A small helical binder against a Streptomyces ATP-binding protein

The binder covered a mostly helical surface on an ATP-binding protein from Streptomyces yangpuensis. Arginines and acidic residues lay along this surface, beside exposed leucines and a tryptophan. All structures here were modelled, and each effect on binding was computed rather than measured.

Target sequence: MPVSRQQRFPQARASVRAARQFAGDALAEWGVSERRDDIRLCVSELAANAVLHGVPEGREFCVRLSLDEGVLWIEVRDSGPGRPVAERVGPEAQRGRGLWLVTTLADEFHIRGEGVGKSARAGFKTLSG

Starting binder, 63 residues: MKELVKFMLKFYDEFDEVFGDDDATKEEIKEFLDYMEKKVKEKLPDNKLAKATIKYYKDYFNQ

The two are predicted to dock like this:
């Protein structure tokens, strides 16, 4: 049965720490211990990217964690008109930033742009953790 | 890569421990990042990933 938790955070430096703690709490609640460090780090990187990337000041970003069929998903969504990290330059240049760690650590990584805004989504296969 | 993940989590934990939720000055953040850059050179001297990561954060916090 899939489970999920989400929380909104202000555009502030302290929100990166808060998002990392939020992720740790969700993982503990769901009994996910495998790859916990990878997941917590990736939440930090995605949150830092959201803070840096420039949704308008006074706006929030949303972090969603979900566990579905043994795969832990992180999704970070901002509400701005949003230029994804991909706009910055080609894939290798983007990997020289925080999202580079995410693409290296995660089993899957996707950036989605739909009518609601932009989101980054990272998946981590966890074995019966 | 496991070494980098552990290092980066420690980096975040140390930053949080030193500054908490307080606003740090640009100078204080710069000194912390210089310290962390030194640690990367000592612990992960041949790790291009770690060097790029530290440079990314130095650029981020110098804004």
């Amino acid at each position: 049965m899939p489970v999920s938790r989400q929380q909104r955070f202000p555009q502030a430096r302290a929100s990166v720490r808060a998002a990392r703690q939020f992720a740790g709490d969700a993982l503990a609640e769901w009994g996910v211990s495998e790859r916990r460090d990878d997941i917590r780090l990736c939440v930090s990187e995605l949150a830092a990217n959201a803070v840096l990337h420039g949704v308008p000041e006074g706006r929030e970003f949303c972090v969603r964690l979900s566990l579905d069929e043994g795969v832990l998903w992180i999704e970070v969504r901002d509400s701005g008109p949003g230029r994804p990290v991909a706009e910055r330059v080609g894939p290798e240049a983007q990997r020289g930033r925080g999202l580079w760690l995410v693409t290296t650590l995660a089993d899957e990584f996707h950036i989605r742009g739909e009518g609601v805004g932009k989101s980054a989504r990272a998946g981590f296969k966890t074995l019966s953790g | 890569m496991k070494e980098l993940v552990k290092f980066m989590l420690k980096f975040y934990d140390e930053f949080d421990e030193v500054f908490g939720d307080d606003d740090a000055t640009k100078e204080e953040i710069k000194e912390f990042l210089d310290y962390m850059e030194k640690k990367v050179k000592e612990k992960l001297p041949d790790n291009k990933l770690a060097k790029a990561t530290i440079k990314y954060y130095k650029d981020y916090f110098n804004q």

The binder met the target mainly through its first and third helices. Each variant was compared with the baseline, the best design up to that point.

With D16N, I29E and L49R included, the binder was predicted to underperform the baseline. The variant could not be placed reliably. Binder D16, in the first helix, had formed a salt bridge with target R20, and L49, in the third, had rested on target W100. The changes removed the acid and charged the hydrophobic contact, and either could have hurt.

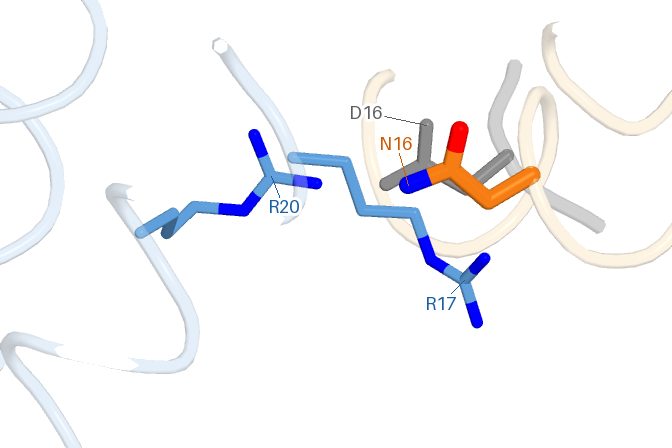
D16N is laid onto the earlier pose near target R17 and R20, with the old side chain gray, the new one orange and target residues blue. Dashes in these pictures mark polar contacts in a single prediction; the text goes by what most predictions agree on, which may be fewer bonds.

With V5I, F15Y and A52E, the modelled complex seemed more loosely bound, and its arrangement was uncertain. Binder V5 had fitted against target D37, L41 and L105, and F15 against target R13. Extra bulk there, or the new charge in the third helix, may have been unwelcome.

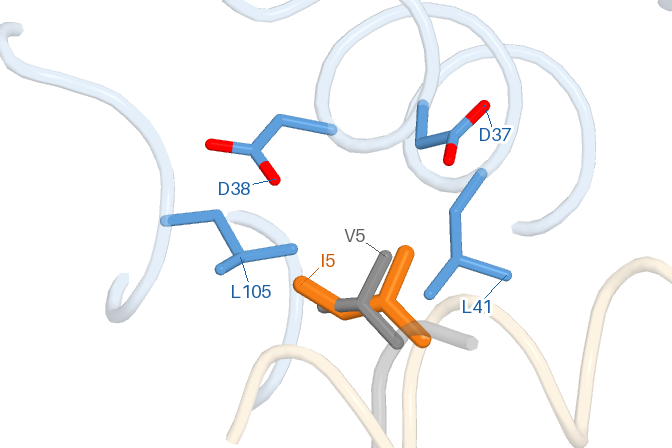
V5I is shown with target D37, D38, L41 and L105.

For Y12H, D16S and Y60A, predicted binding went up, making this the baseline. Binder H12 kept the tyrosine's hydrogen bond to target E45 and contact with S44, but left target R20 and L41. Binder S16 gave up the bridge to target R20, while A60 still touched target L52. The smaller side chains perhaps let the binder settle differently: its G20 gained a backbone hydrogen bond with target A14, and its D22 a bridge to target R13, although its D21 lost one to target R17.

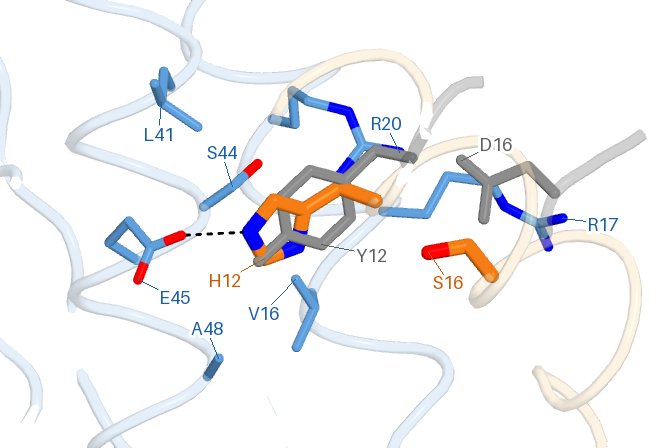
Y12H and D16S are shown with target R17, R20, S44 and E45.

Following L9W and D22E, the complex was predicted to be far less stable. No dependable pose emerged. Binder L9 had nestled among target D37, R40 and L41, where tryptophan was plausibly too large. Lengthening loop residue D22 may also have disturbed its bridge to target R13.

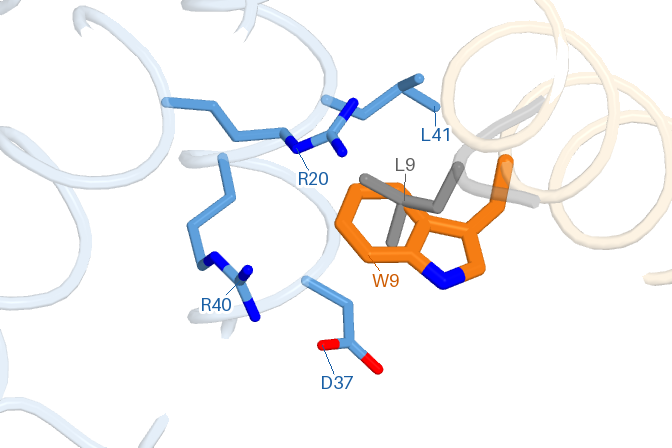
L9W is shown with target R20, D37, R40 and L41.

Carrying G20A, Y57L and F61S, the binder was expected to fall far short of the baseline. Its position was unresolved. Binder Y57 had hydrogen-bonded to target E45 while lying against A48 and L52, and leucine cannot make that side-chain bond. Serine also removed a ring from target L52, and alanine may have strained the glycine loop.

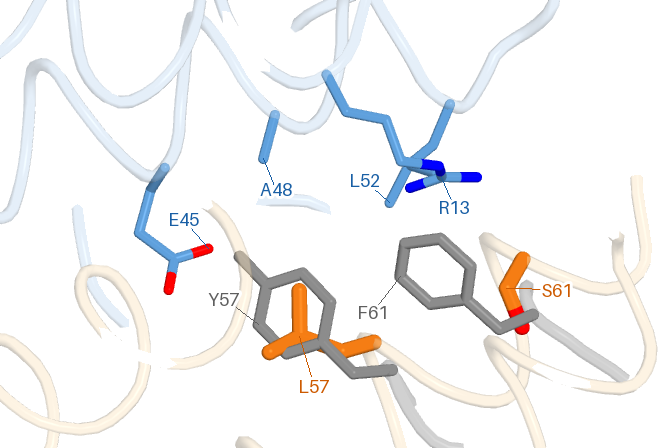
Y57L and F61S are shown with target E45, A48 and L52.

With I29W, Y57L and F61L, the complex looked much more loosely bound in the prediction, again without a trustworthy pose. Binder I29, in the second helix, had only grazed target R13. Keeping binder position 61 hydrophobic did not rescue a design lacking Y57.

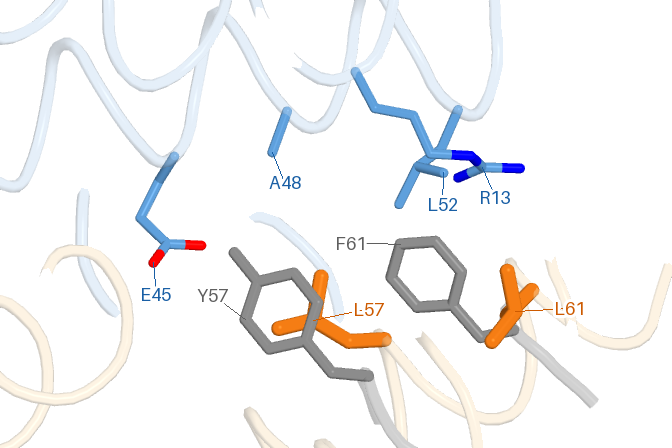
Y57L and F61L are shown with target E45, A48 and L52.

For F19L, D23H, I29W and L49I, computed binding went down. Binder W29 reached target R13, but L19 and H23 lost their predecessors' marginal contact with it, and D22 lost its salt bridge. Binder I49 kept target L101 and T104 but let go of W100, suggesting that leucine's shape fitted better.

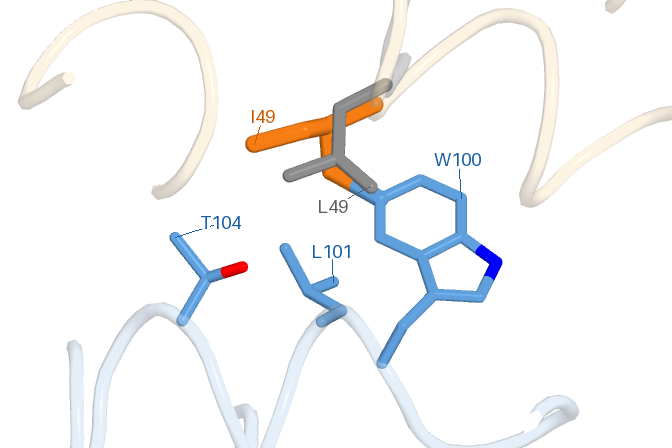
L49I is shown with target W100, L101 and T104.

Following M8F and Y57L, the modelled complex was much less stable and had no well-defined arrangement. Binder M8 had lain against target L41 and L101. Crowding there was possible, but the recurring loss of binder Y57 and its bond to target E45 was the stronger suspect.

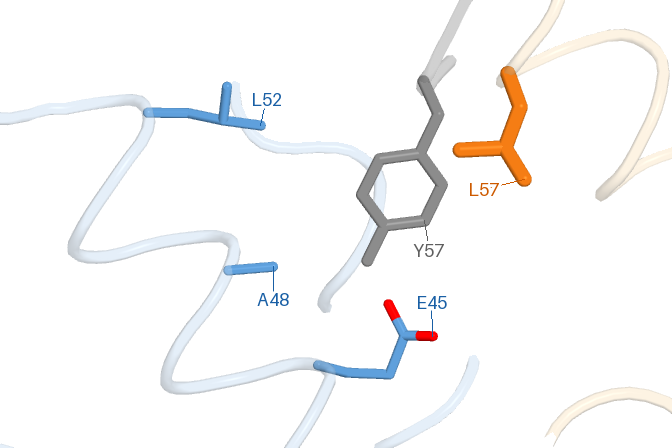
Y57L is shown with target E45, A48 and L52.

As long as L49N and F61M were present, the binder was predicted to trail the baseline. Its placement was unclear. Polar asparagine probably made a poor partner for target W100 and L101, and methionine replaced the ring beside target L52.

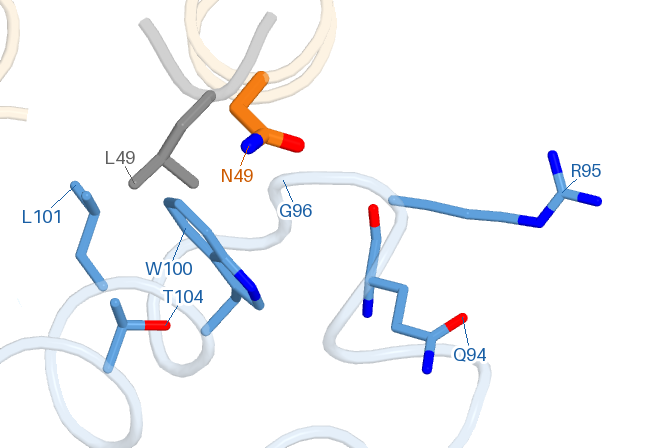
L49N is shown with target W100, L101 and T104.

With D13E and E17D, the modelled complex seemed more tightly bound, and both changes were kept. Binder D13 had bridged only to target R20, whereas the longer E13 reached target R17, R20 and R40. Binder D17 engaged target R17, which the glutamate had not steadily done. Both changes preserved charge, so better placement of the acids likely outweighed the lost backbone bond at binder G20.

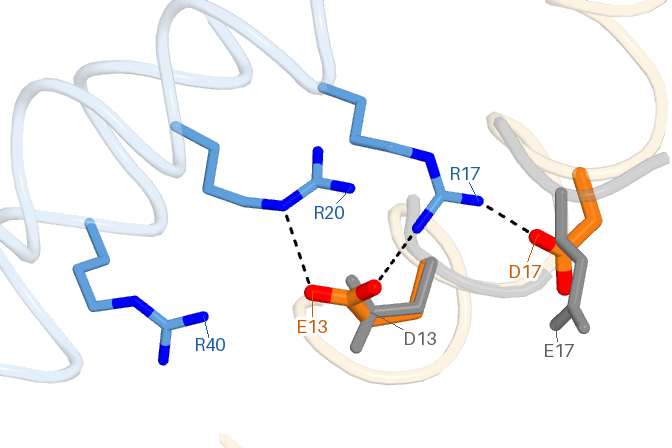
D13E and E17D are shown with target R17, R20 and R40.

For M8F, A52M and F61Y, predicted binding rose, giving a new baseline. Each larger side chain kept its partners: binder F8 on target L41 and L101, M52 on target W100, and Y61 on target L52. Binder Y56 also met target W100, so fuller hydrophobic packing may have helped. The acceptance of F8 here pointed further toward Y57L as the earlier problem.

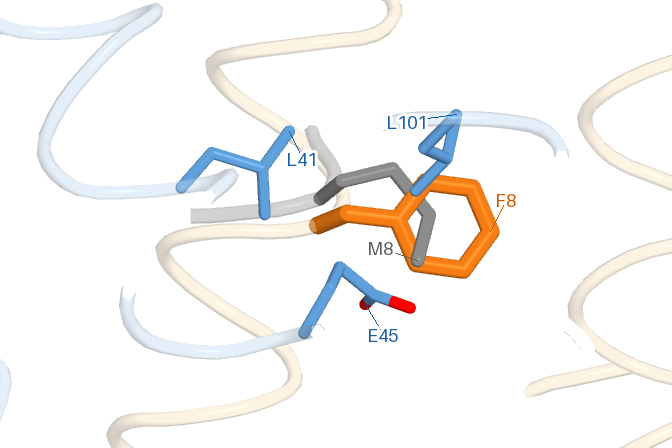
M8F is shown with target L41, E45 and L101.

Following S16I, F19M and D22A, the complex was computed to be far less stable. The binder shifted, and its I16 touched target V16 instead of R17. Binder positions 19 and 22 lost backbone-mediated hydrogen bonds to target R13, E13 lost its bridge to target R17, and L4 and F8 left target L101. A local misfit seemed to have spread along the helix.

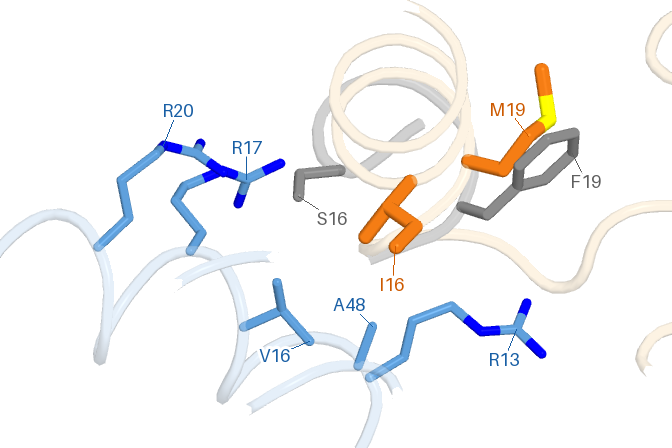
S16I and F19M are shown with target R13, V16, R17 and R20.

With D17Q and A24W included, the binder was expected to underperform the baseline. Neutral Q17 only brushed target R17, and the lost salt bridge was a likely cause. In the binder's loop, W24 made no more contact with target R13 than alanine had.

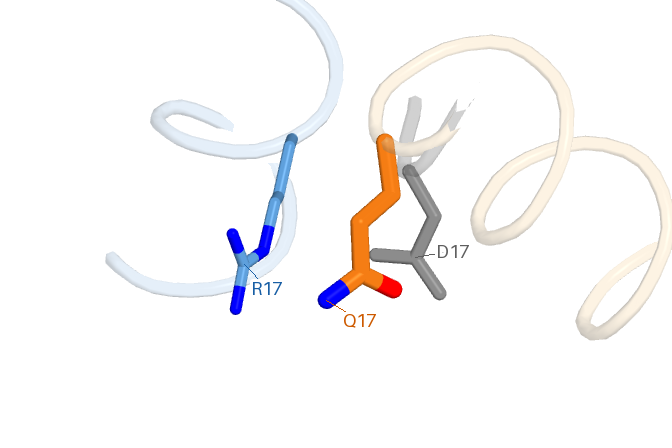
D17Q is shown with target R17.

With F11M, E14D, L33F and K43E, the predicted complex seemed more tightly bound, and this became the baseline. None of these positions in the binder's first two helices steadily touched the target before or after, so contacts did not explain the gain.

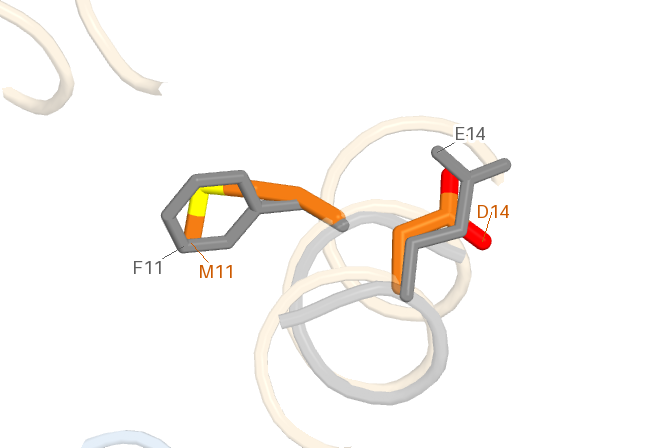
F11M and E14D are shown, with no target residue near enough to draw.

For M1F, F8V, E13S and Y57R, computed binding dropped sharply, with no credible pose. Binder M1 had rested on target T104 and L105. The other changes shrank the side chain on target L41 and L101, removed the acid bridging target R17 and R20, and replaced the tyrosine at target E45. Blame could not be apportioned.

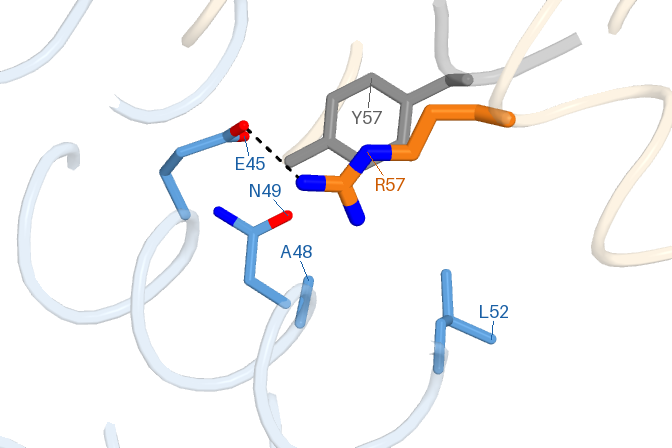
Y57R is shown with target E45, A48, N49 and L52.

Following V5T, K6D and F32I, the complex was predicted to be much less stable. Binder K6 had paired with target D37, so D6 probably turned attraction into repulsion. Binder T5 gained a hydrogen bond to target D38 but left L105, while binder E13 traded target R17 and R20 for R40. Binder position 32 stayed off the interface.

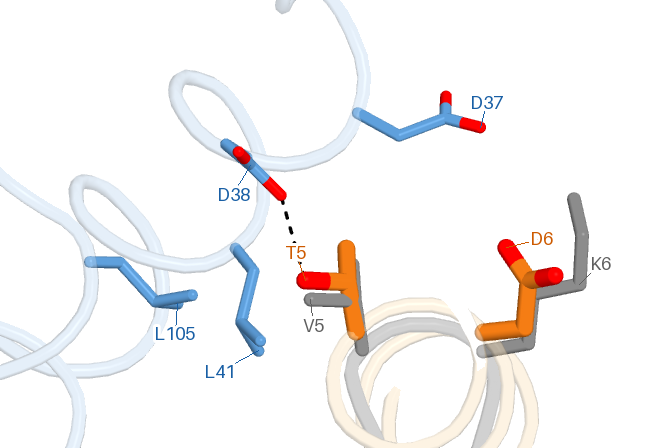
V5T and K6D are shown with target D37, D38, L41 and L105.

Carrying S16D, D22E and T53R, the binder was predicted to do worse than the baseline. Its D16 bridged to target R20, E22 hydrogen-bonded to target R13, and R53, in the third helix, bridged to target E45 and bonded to the backbone of G98. However, binder F8 left target L101 and E13 left target R17. The new polar contacts apparently did not repay those losses.

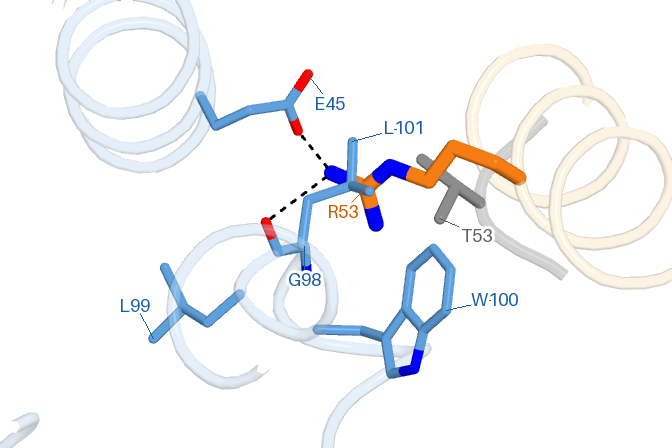
T53R is shown with target E45, G98, W100 and L101.

The best design combined Y12H, D16S, Y60A, D13E, E17D, M8F, A52M, F61Y, F11M, E14D, L33F and K43E. It was predicted to bind far better than the start, with a confidently modelled interface.

Final sequence: MKELVKFFLKMHEDFSDVFGDDDATKEEIKEFFDYMEKKVKEELPDNKLAKMTIKYYKDAYNQ

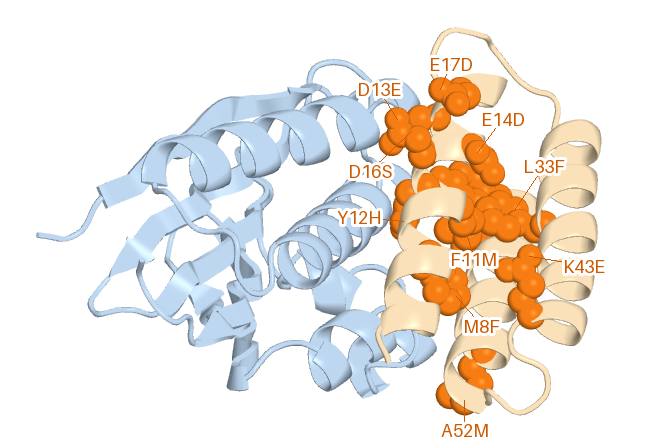
The final complex is shown with the target pale blue, the binder pale orange and side chains differing from the start as orange spheres.

Since changes always came in groups, lessons about single positions remained inferences. The predictions favored hydrophobic binder residues V5, F8 and L9 around target L41, L49 and M52 against target W100, and an aromatic ring at binder position 61 beside target L52. They favored binder H12 and Y57 as hydrogen-bond partners for target E45, and every variant replacing Y57 fared far worse. Charges were best matched, with binder K6 facing target D37, binder E13 and D17 facing target R17 and its surroundings, and a small, neutral serine at binder position 16. The predictions argued against great bulk at binder position 9, polar residues at 49, an acid at 6, and new salt bridges gained at the expense of established contacts.